The target, a tetratricopeptide repeat protein from Actinomyces (possibly one domain of it): NLANAYQAAGRLDDAITLFEQTLTDRTRILGPDHPDTLTSLHNLANAYQAAGRLDDAITLFEQTLEDSTHILGPDHPLTLTTRNNLASAYRAAGRFEEADKLFETPSDLEEGDQDSTDHDPDQETGD

The starting design, an 83-residue minibinder: SDLNEEYEFTLDFGDKRYRILAKKASEDGDLELYEVAVIDEKGNIAFYAFAYDKKENEIVIPTAPTEFVEKLVKLLKRILSLN

Folding the sequences together gives this model.
Amino acid sequence: NLANAYQAAGRLDDAITLFEQTLTDRTRILGPDHPDTLTSLHNLANAYQAAGRLDDAITLFEQTLEDSTHILGPDHPLTLTTRNNLASAYRAAGRFEEADKLFETPSDLEEGDQDSTDHDPDQETGD
Amino acid sequence: SDLNEEYEFTLDFGDKRYRILAKKASEDGDLELYEVAVIDEKGNIAFYAFAYDKKENEIVIPTAPTEFVEKLVKLLKRILSLN
């Protein structure tokens, strides 16, 4: 109903402010690569999505997925959660192919690349 | 305020039991940020975050929450209101 929509919107703005401040504080105190800082980035992306700010949410989820993959690993729980939430955000934005690609294995994407026979013999220095 | 407040409880959903760890990560005014880890029976972990309005005893939930999230939020709100 209308009253619930107004209340949720107001509280979401206040929640976003808190998530933004938390990210700012953790970035300053713990550094941008700290797992808690990455968690704050993910949380802010979720808050943007809840507020209907899908482009902002997707941007942050993409950044979080990239950073958490490199820093924490592709199988870390935060990386896995972020990948799922990014897929949901892509689908909400109508970007279904991008959502599906998040779960494709390397063999699904790289069969042609795996057949590269450009073997560079180390004989380049064949002196 | 004490930013190290932590809660642990279980949530039954479907035929599975989840262990829930909730930690207050920050606060500003009447809002507290809780980071929540949901641990299934195999040890897989999913992460959520919620803003709790302690004046109104309400949790700000994401748009279109799943049935699981609705149940989680309802239980978390009850636990937070008792403290």
């Amino acid at each position: 109903n209308l009253a619930n929509a107004y209340q949720a919107a107001g509280r979401l703005d206040d929640a976003i402010t808190l998530f933004e401040q938390t990210l700012t504080d953790r970035t300053r105190i713990l550094g941008p690569d700290h797992p808690d800082t990455l968690t704050s980035l993910h949380n802010l992306a979720n808050a943007y999505q809840a507020a209907g700010r899908l482009d902002d949410a997707i941007t942050l989820f993409e950044q979080t997925l990239e950073d958490s993959t490199h820093i924490l690993g592709p199988d870390h729980p935060l990386t896995l959660t972020t990948r799922n939430n990014l897929a949901s955000a892509y689908r909400a934005a109508g970007r279904f192919e991008e959502a599906d690609k998040l779960f494709e294995t390397p063999s699904d994407l790289e069969e042609g690349d795996q057949d590269s026979t450009d073997h560079d013999p180390d004989q380049e220095t064949g002196d | 305020s004490d930013l190290n407040e932590e809660y642990e409880f279980t949530l039954d959903f479907g035929d599975k039991r989840y262990r829930i760890l909730a930690k207050k990560a920050s606060e500003d005014g009447d809002l507290e940020l809780y980071e929540v880890a949901v641990i299934d029976e195999k040890g897989n972990i999913a992460f959520y975050a919620f803003a709790y309005d302690k004046k109104e005893n309400e949790i700000v939930i994401p748009t279109a929450p799943t049935e699981f999230v609705e149940k989680l939020v309802k239980l978390l709100k009850r636990i937070l209101s008792l403290n």

The binder lays a sheet across the target's helices. Its L33 and A51 cover a nonpolar patch formed by target A15, L18 and F19, while E35 makes a salt bridge with target R26 and a hydrogen bond with target N43. Nearby, S26 hydrogen-bonds to target T22. On the flanks, V60 meets target R11 and L12, and I45 and F47 lie against target P77.

The effects on binding described here come from predicting and scoring each complex, so neither structures nor outcomes are measurements. Each round makes replacements in the incumbent, the best design so far. Residues belong to the binder unless marked as the target's.

## Round 1

What does E32Q + E35D, both on strand 3, do to the starting design?

It ranks worse. Position 32 only grazes target L18 either way, and D35 keeps the bonds to target R26 and N43, so the contacts show no obvious loss. Aspartate is one methylene shorter than glutamate and may reach the same partners with poorer geometry.

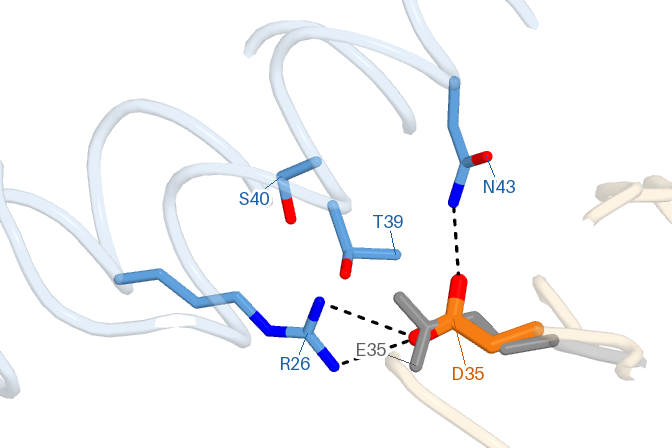
E35D beside target R26, T39, S40 and N43, with the old side chain gray, the new one orange and target residues blue. Throughout, dashed lines are the polar contacts of just the one model drawn; the text follows the consensus of the predictions, so the two can differ.

## Round 2

How does L31K + I61F, on strand 3 and in a loop, compare?

This pair ranks far worse. K31 still rests on target D14 and adds a salt bridge to it, while F61 brushes target L12 and A50 where isoleucine had no steady partner. These apparent gains leave the drop unexplained: a new salt bridge does not guarantee a better design.

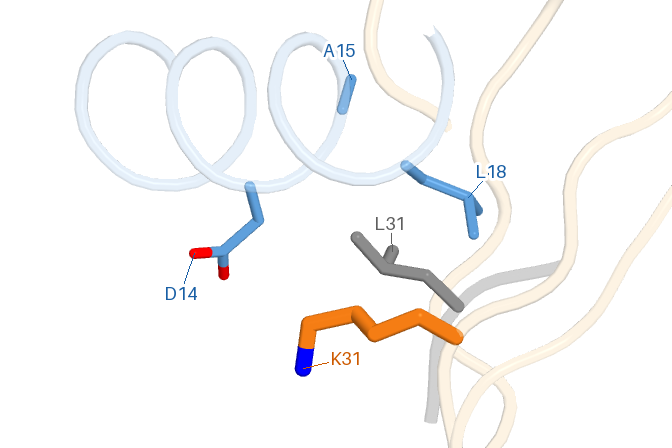
L31K with target D14, A15 and L18.

## Round 3

What follows from D28I + E35H, on strands 2 and 3?

The variant ranks far worse and cannot be placed reliably on the target. D28 only skims target L18, whereas E35 bonds to target R26 and N43. Histidine has no negative charge to offer the arginine, making E35H the likelier cause.

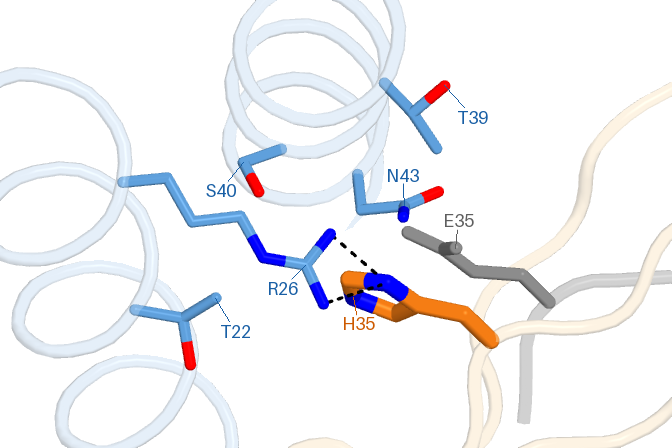
E35H among target T22, R26, T39, S40 and N43.

## Round 4

Where does K23R + A51V, on strands 2 and 4, leave the design?

It ranks better and becomes the incumbent. K23 had no steady partner, but R23 forms a salt bridge with target D36, despite lying near the positive target R26. Valine's extra methyl groups extend position 51 from target A15 onto target L18 and F19. Elsewhere, A49 gains target F19 and L33 loses target T22. The ion pair, the fuller nonpolar packing or both could account for the improvement.

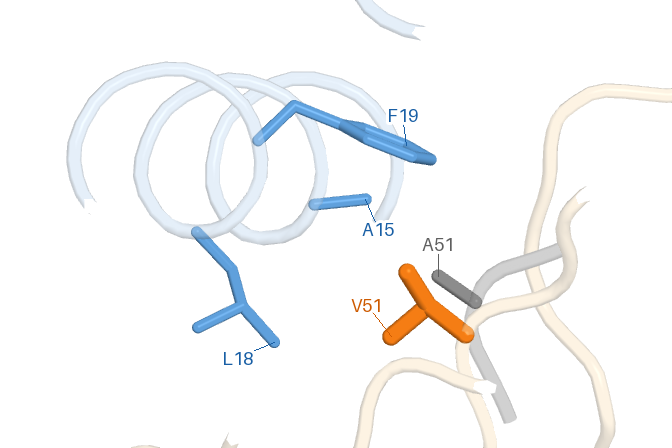
A51V against target A15, L18 and F19.

## Round 5

How does the new incumbent respond to L31V + L33F on strand 3?

The result ranks far worse, with no trustworthy model of the complex. In the incumbent, L31 lies on target D14, and L33 on target L18 and F19. A rigid ring may crowd that patch, or the shorter valine may withdraw support beside it.

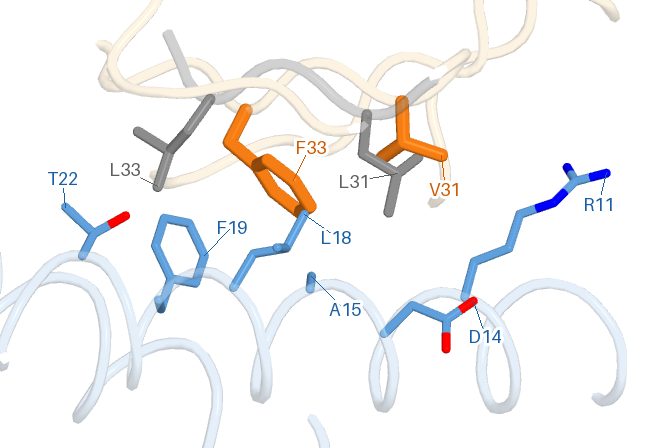
L31V + L33F near target R11, D14, A15, L18, F19 and T22.

## Round 6

What is the effect of V60I + P62T, on strand 5 and the following loop?

The design ranks better, and both replacements are carried forward. The longer I60 keeps target R11 and reaches target A15. T62 settles against target L12 and F19, where proline made no lasting contact, and L33 regains target T22. Wider coverage of the nonpolar surface is a plausible reason, though the credit cannot be divided.

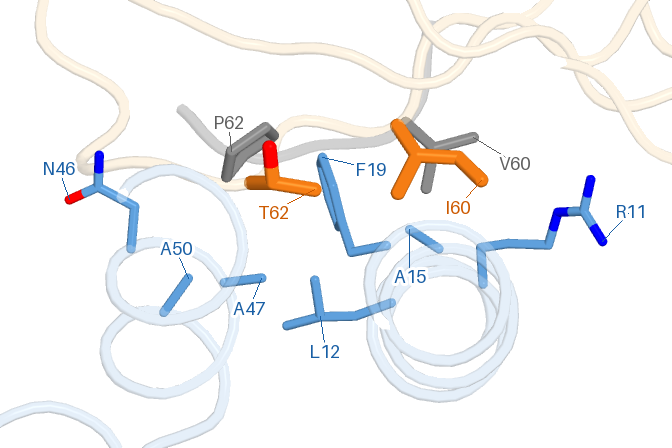
V60I + P62T with target residues including R11, L12, A15 and F19.

## Round 7

How does D28S + E67D, on strand 2 and helix 1, fare?

It ranks about the same, so the incumbent stays. Position 28 goes from grazing target L18 and Q21 to grazing only the leucine, and neither acid at 67 has a steady partner. Little at the interface appears to depend on these side chains.

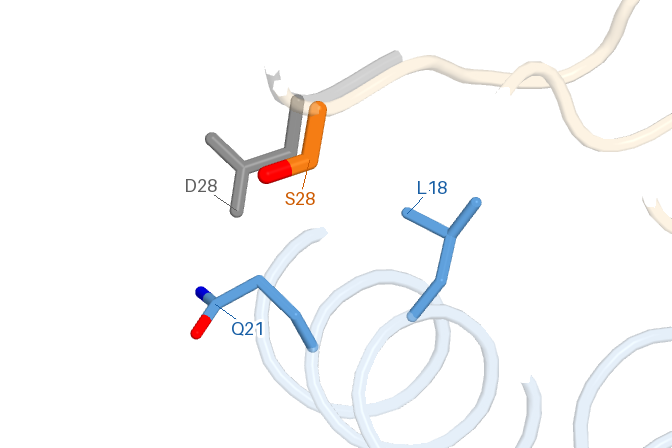
D28S beside target L18 and Q21.

## Round 8

What happens with E32Q + T63V, on strand 3 and in a loop?

The ranking hardly moves, and neither is kept. Exchanging a hydroxyl for a methyl takes position 63 from a light touch on target A50 to packing against target N46. Q32 again only skims target L18. Its apparent harmlessness here points toward E35D as the trouble in round 1.

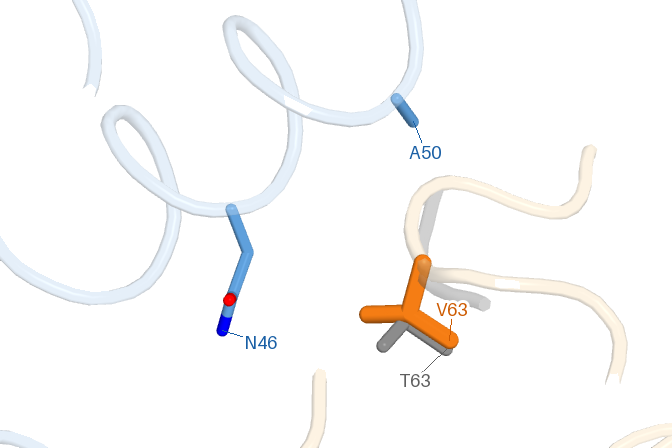
T63V with target N46 and A50.

## Round 9

Where does E35S + T62F place relative to the incumbent?

It ranks far worse. The short, neutral S35 scarcely reaches target R26 and N43, giving up glutamate's bonds to them and its packing on target T39. F62 adds target A15, A47 and A50 to the loop's contacts, but the binder shifts, with V51 leaving target L18 and I60 leaving target A15. The ring may be displacing its neighbours just as the polar anchor is lost.

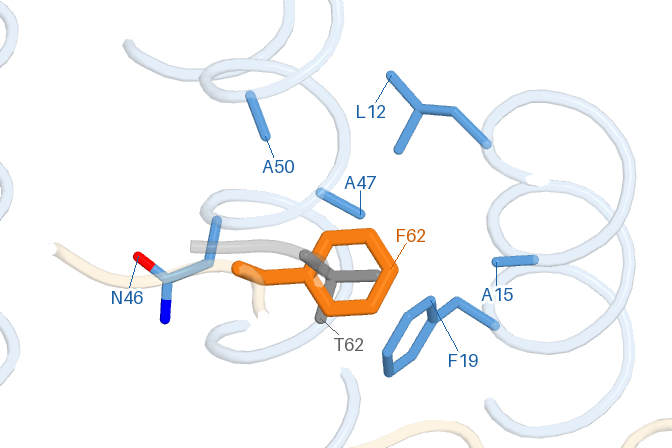
T62F among target L12, A15, F19, N46, A47 and A50.

## Round 10

What comes of A46L + A49G, both on strand 4?

The variant ranks roughly level with the incumbent, which remains. Position 46 just brushes target T81 at either size. Glycine gives up alanine's packing on target F19 and N43 but makes a backbone hydrogen bond to that asparagine, while E35 loses its own bond to it. The gains and losses may cancel.

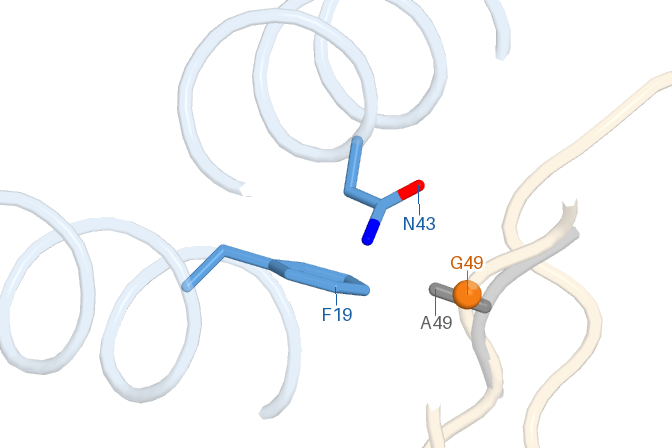
A49G beside target F19 and N43.

## Round 11

How do two earlier replacements behave when paired as A46L + E67D?

Together they rank about the same and are set aside. The faint contact of A46 with target T81 disappears, and position 67 still has no steady partner. Both positions seem peripheral to the interface.

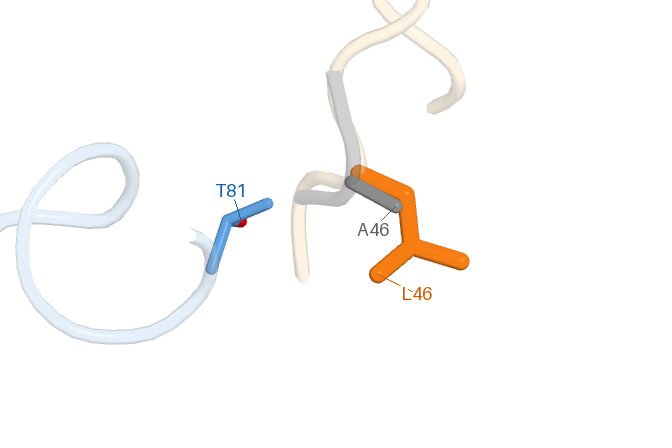
A46L near target T81.

## Round 12

What does E35D + T62V do to the ranking?

The design ranks worse. D35 still bonds to target R26 and N43 but no longer lies against target T39. In the loop, V62 keeps target F19 and trades target L12 for A47. Either change could contribute, although the echo of round 1 suggests that the shorter acid fits less well.

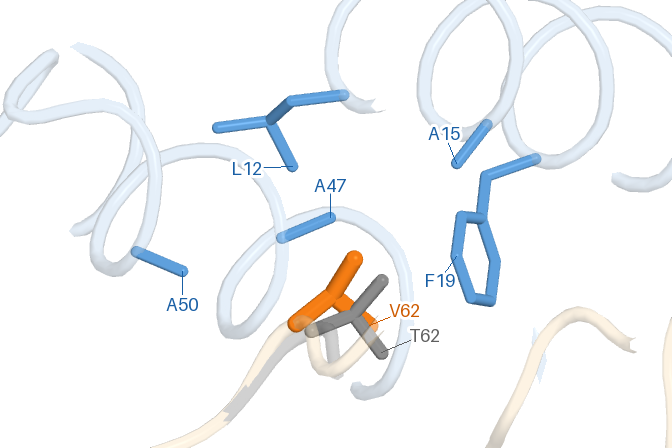
T62V with target L12, A15, F19, A47 and A50.

## Round 13

How does the sheet take E27Q + L33Q, on strands 2 and 3?

The pair ranks on a par with the incumbent and is not adopted. Position 27 stays at the fringe of target L18. Q33 preserves leucine's packing on target L18 and F19, and hydrogen-bonds to target T22 and N43. A polar residue is probably tolerated because its methylenes cover the patch while its amide finds partners at the edge.

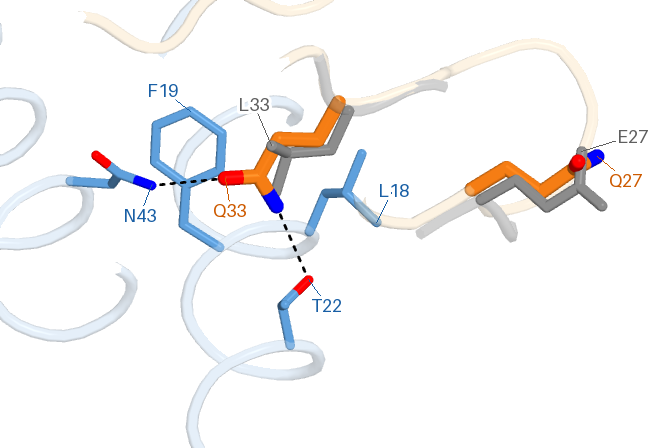
E27Q + L33Q with target L18, F19, T22 and N43.

## Round 14

What is the outcome of L33V + E35L on strand 3?

It ranks far worse, and the prediction settles on no dependable arrangement. Leucine cannot reproduce E35's bonds to target R26 and N43, and valine may be too short to span target L18, F19 and T22 as L33 does. The two effects cannot be separated here.

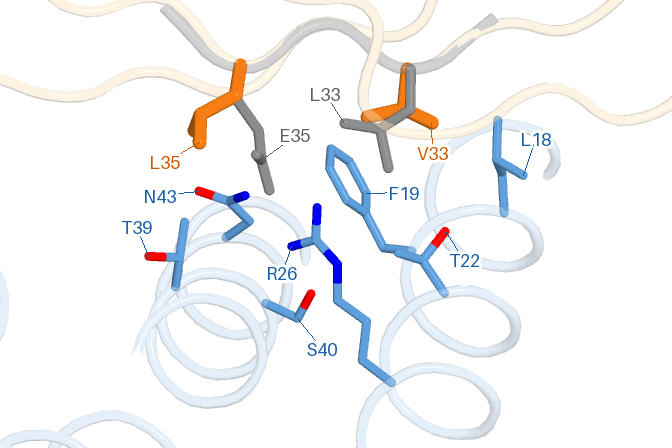
L33V + E35L overlaid on the earlier pose, near target L18, F19, T22, R26 and N43.

## Round 15

How does L33K + I60D, on strands 3 and 5, turn out?

This variant ranks far worse, and its position on the target is uncertain. L33 and I60 normally cover target A15, L18 and F19 between them. Burying charges there would mean stripping away their water, a cost that the nearby target R11 may not repay even for aspartate.

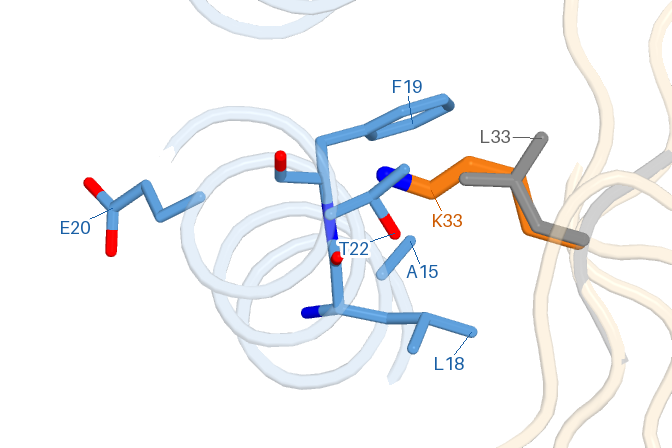
L33K overlaid on the earlier pose, with target A15, L18, F19, E20 and T22.

## Round 16

What results from E32M + F47I, on strands 3 and 4?

The rank is essentially unchanged, and the incumbent holds. M32 grazes target L18 as glutamate does. I47 retains target L78 but loses the ring's contact with target P77, which suggests that a smaller nonpolar side chain can serve on this flank.

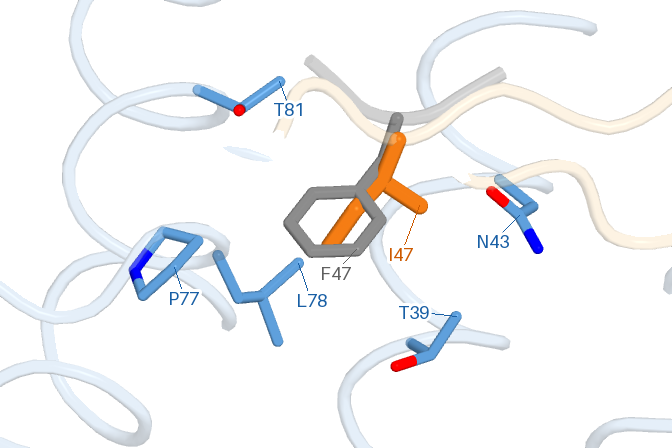
F47I among target T39, N43, P77, L78 and T81.

## Round 17

Where does R23Y + E35D, on strands 2 and 3, land?

It ranks worse. Tyrosine only brushes target R26 and D36, removing the like-charge encounter but also the salt bridge. D35 again keeps its polar bonds and loses target T39. New contacts, from I60 to target L12 and between the backbones of T62 and target A47, evidently do not compensate. Since every pair containing E35D has fallen back, the cost of R23Y itself is unclear.

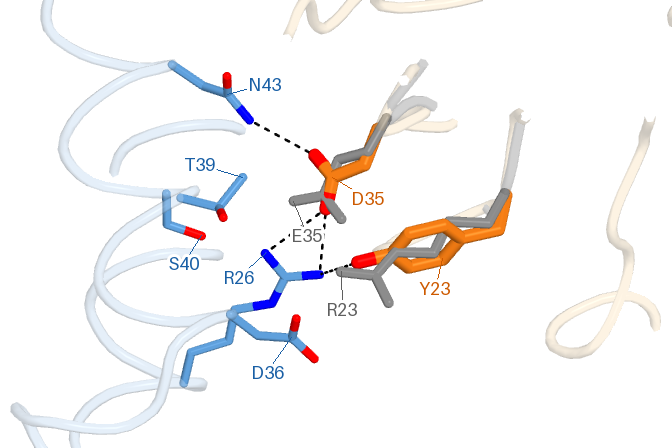
R23Y + E35D with target R26, D36, T39, S40 and N43.

## Round 18

How does E35L + I45L, on strands 3 and 4, compare?

The pair ranks far worse and yields no reliable docking. I45L is a modest change of shape at a residue touching target P77. E35L leaves a hydrocarbon where target R26 and N43 had a carboxylate partner, and its presence in round 14 makes it the stronger suspect.

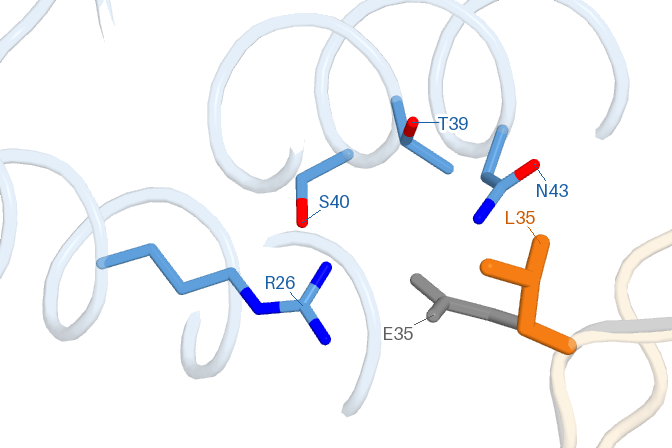
E35L overlaid on the earlier pose, beside target R26, T39, S40 and N43.

## Round 19

What do the nonpolar exchanges L33I + V51F bring?

They rank far worse. I33 keeps target L18 and F19 but lets go of target T22, while F51 leaves target F19 and reaches target D14. Neighbours suffer too: L31 loses target D14, I60 loses target A15, and T62 loses target F19. The pattern suggests a ring too large for the space valine fills, though L33I may share the blame.

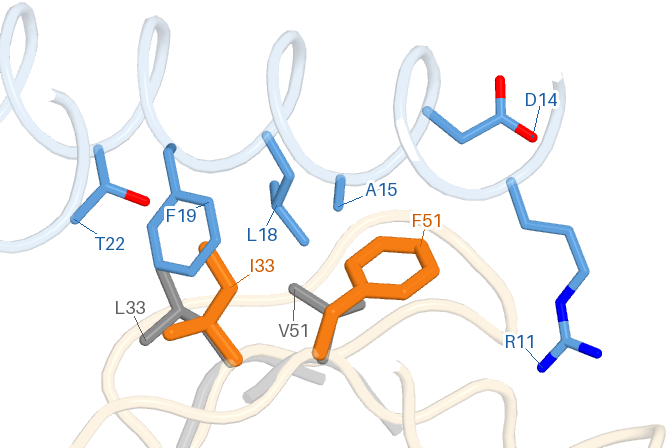
L33I + V51F with target R11, D14, A15, L18, F19 and T22.

## The resulting design

The best design overall is the incumbent from round 6. It carries K23R + A51V + V60I + P62T, ranks better than the start and has a confidently predicted interface, which also includes a salt bridge from D53 to target R11.

Its sequence: SDLNEEYEFTLDFGDKRYRILARKASEDGDLELYEVAVIDEKGNIAFYAFVYDKKENEIIITTAPTEFVEKLVKLLKRILSLN

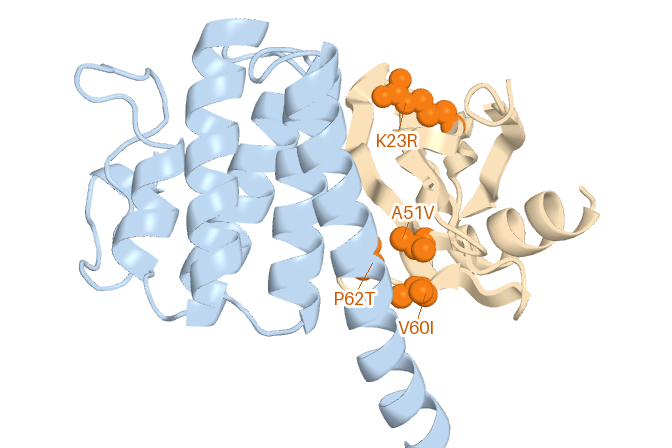
The whole final complex, with the target pale blue, the binder pale orange and side chains that differ from the start as orange spheres.

## What this target wants

The predictions most consistently favor glutamate at 35, long enough to lie on target T39 while bonding to target R26 and N43. It is never replaced alone, but every variant with aspartate there ranks worse, and those with histidine, serine or leucine rank far worse.

Over target L12, A15, L18 and F19, they favor medium-sized, uncharged side chains: leucine at 33, with glutamine tolerated, valine at 51, isoleucine at 60 and threonine at 62. At the rim, the preferred design pairs R23 with target D36 and D53 with target R11, and keeps a nonpolar residue at 47 against target L78. Positions 27, 28, 32, 46 and 67 touch the target little or not at all and appear to offer little gain.

The predictions argue against shortening or neutralizing the acid at 35, placing charges over the nonpolar patch, or crowding it with rings. Every variant with phenylalanine at 33, 51, 61 or 62 ranks far worse, though each carries a second replacement. Added contacts seem to help predicted binding only when the glutamate and the surrounding packing stay in place.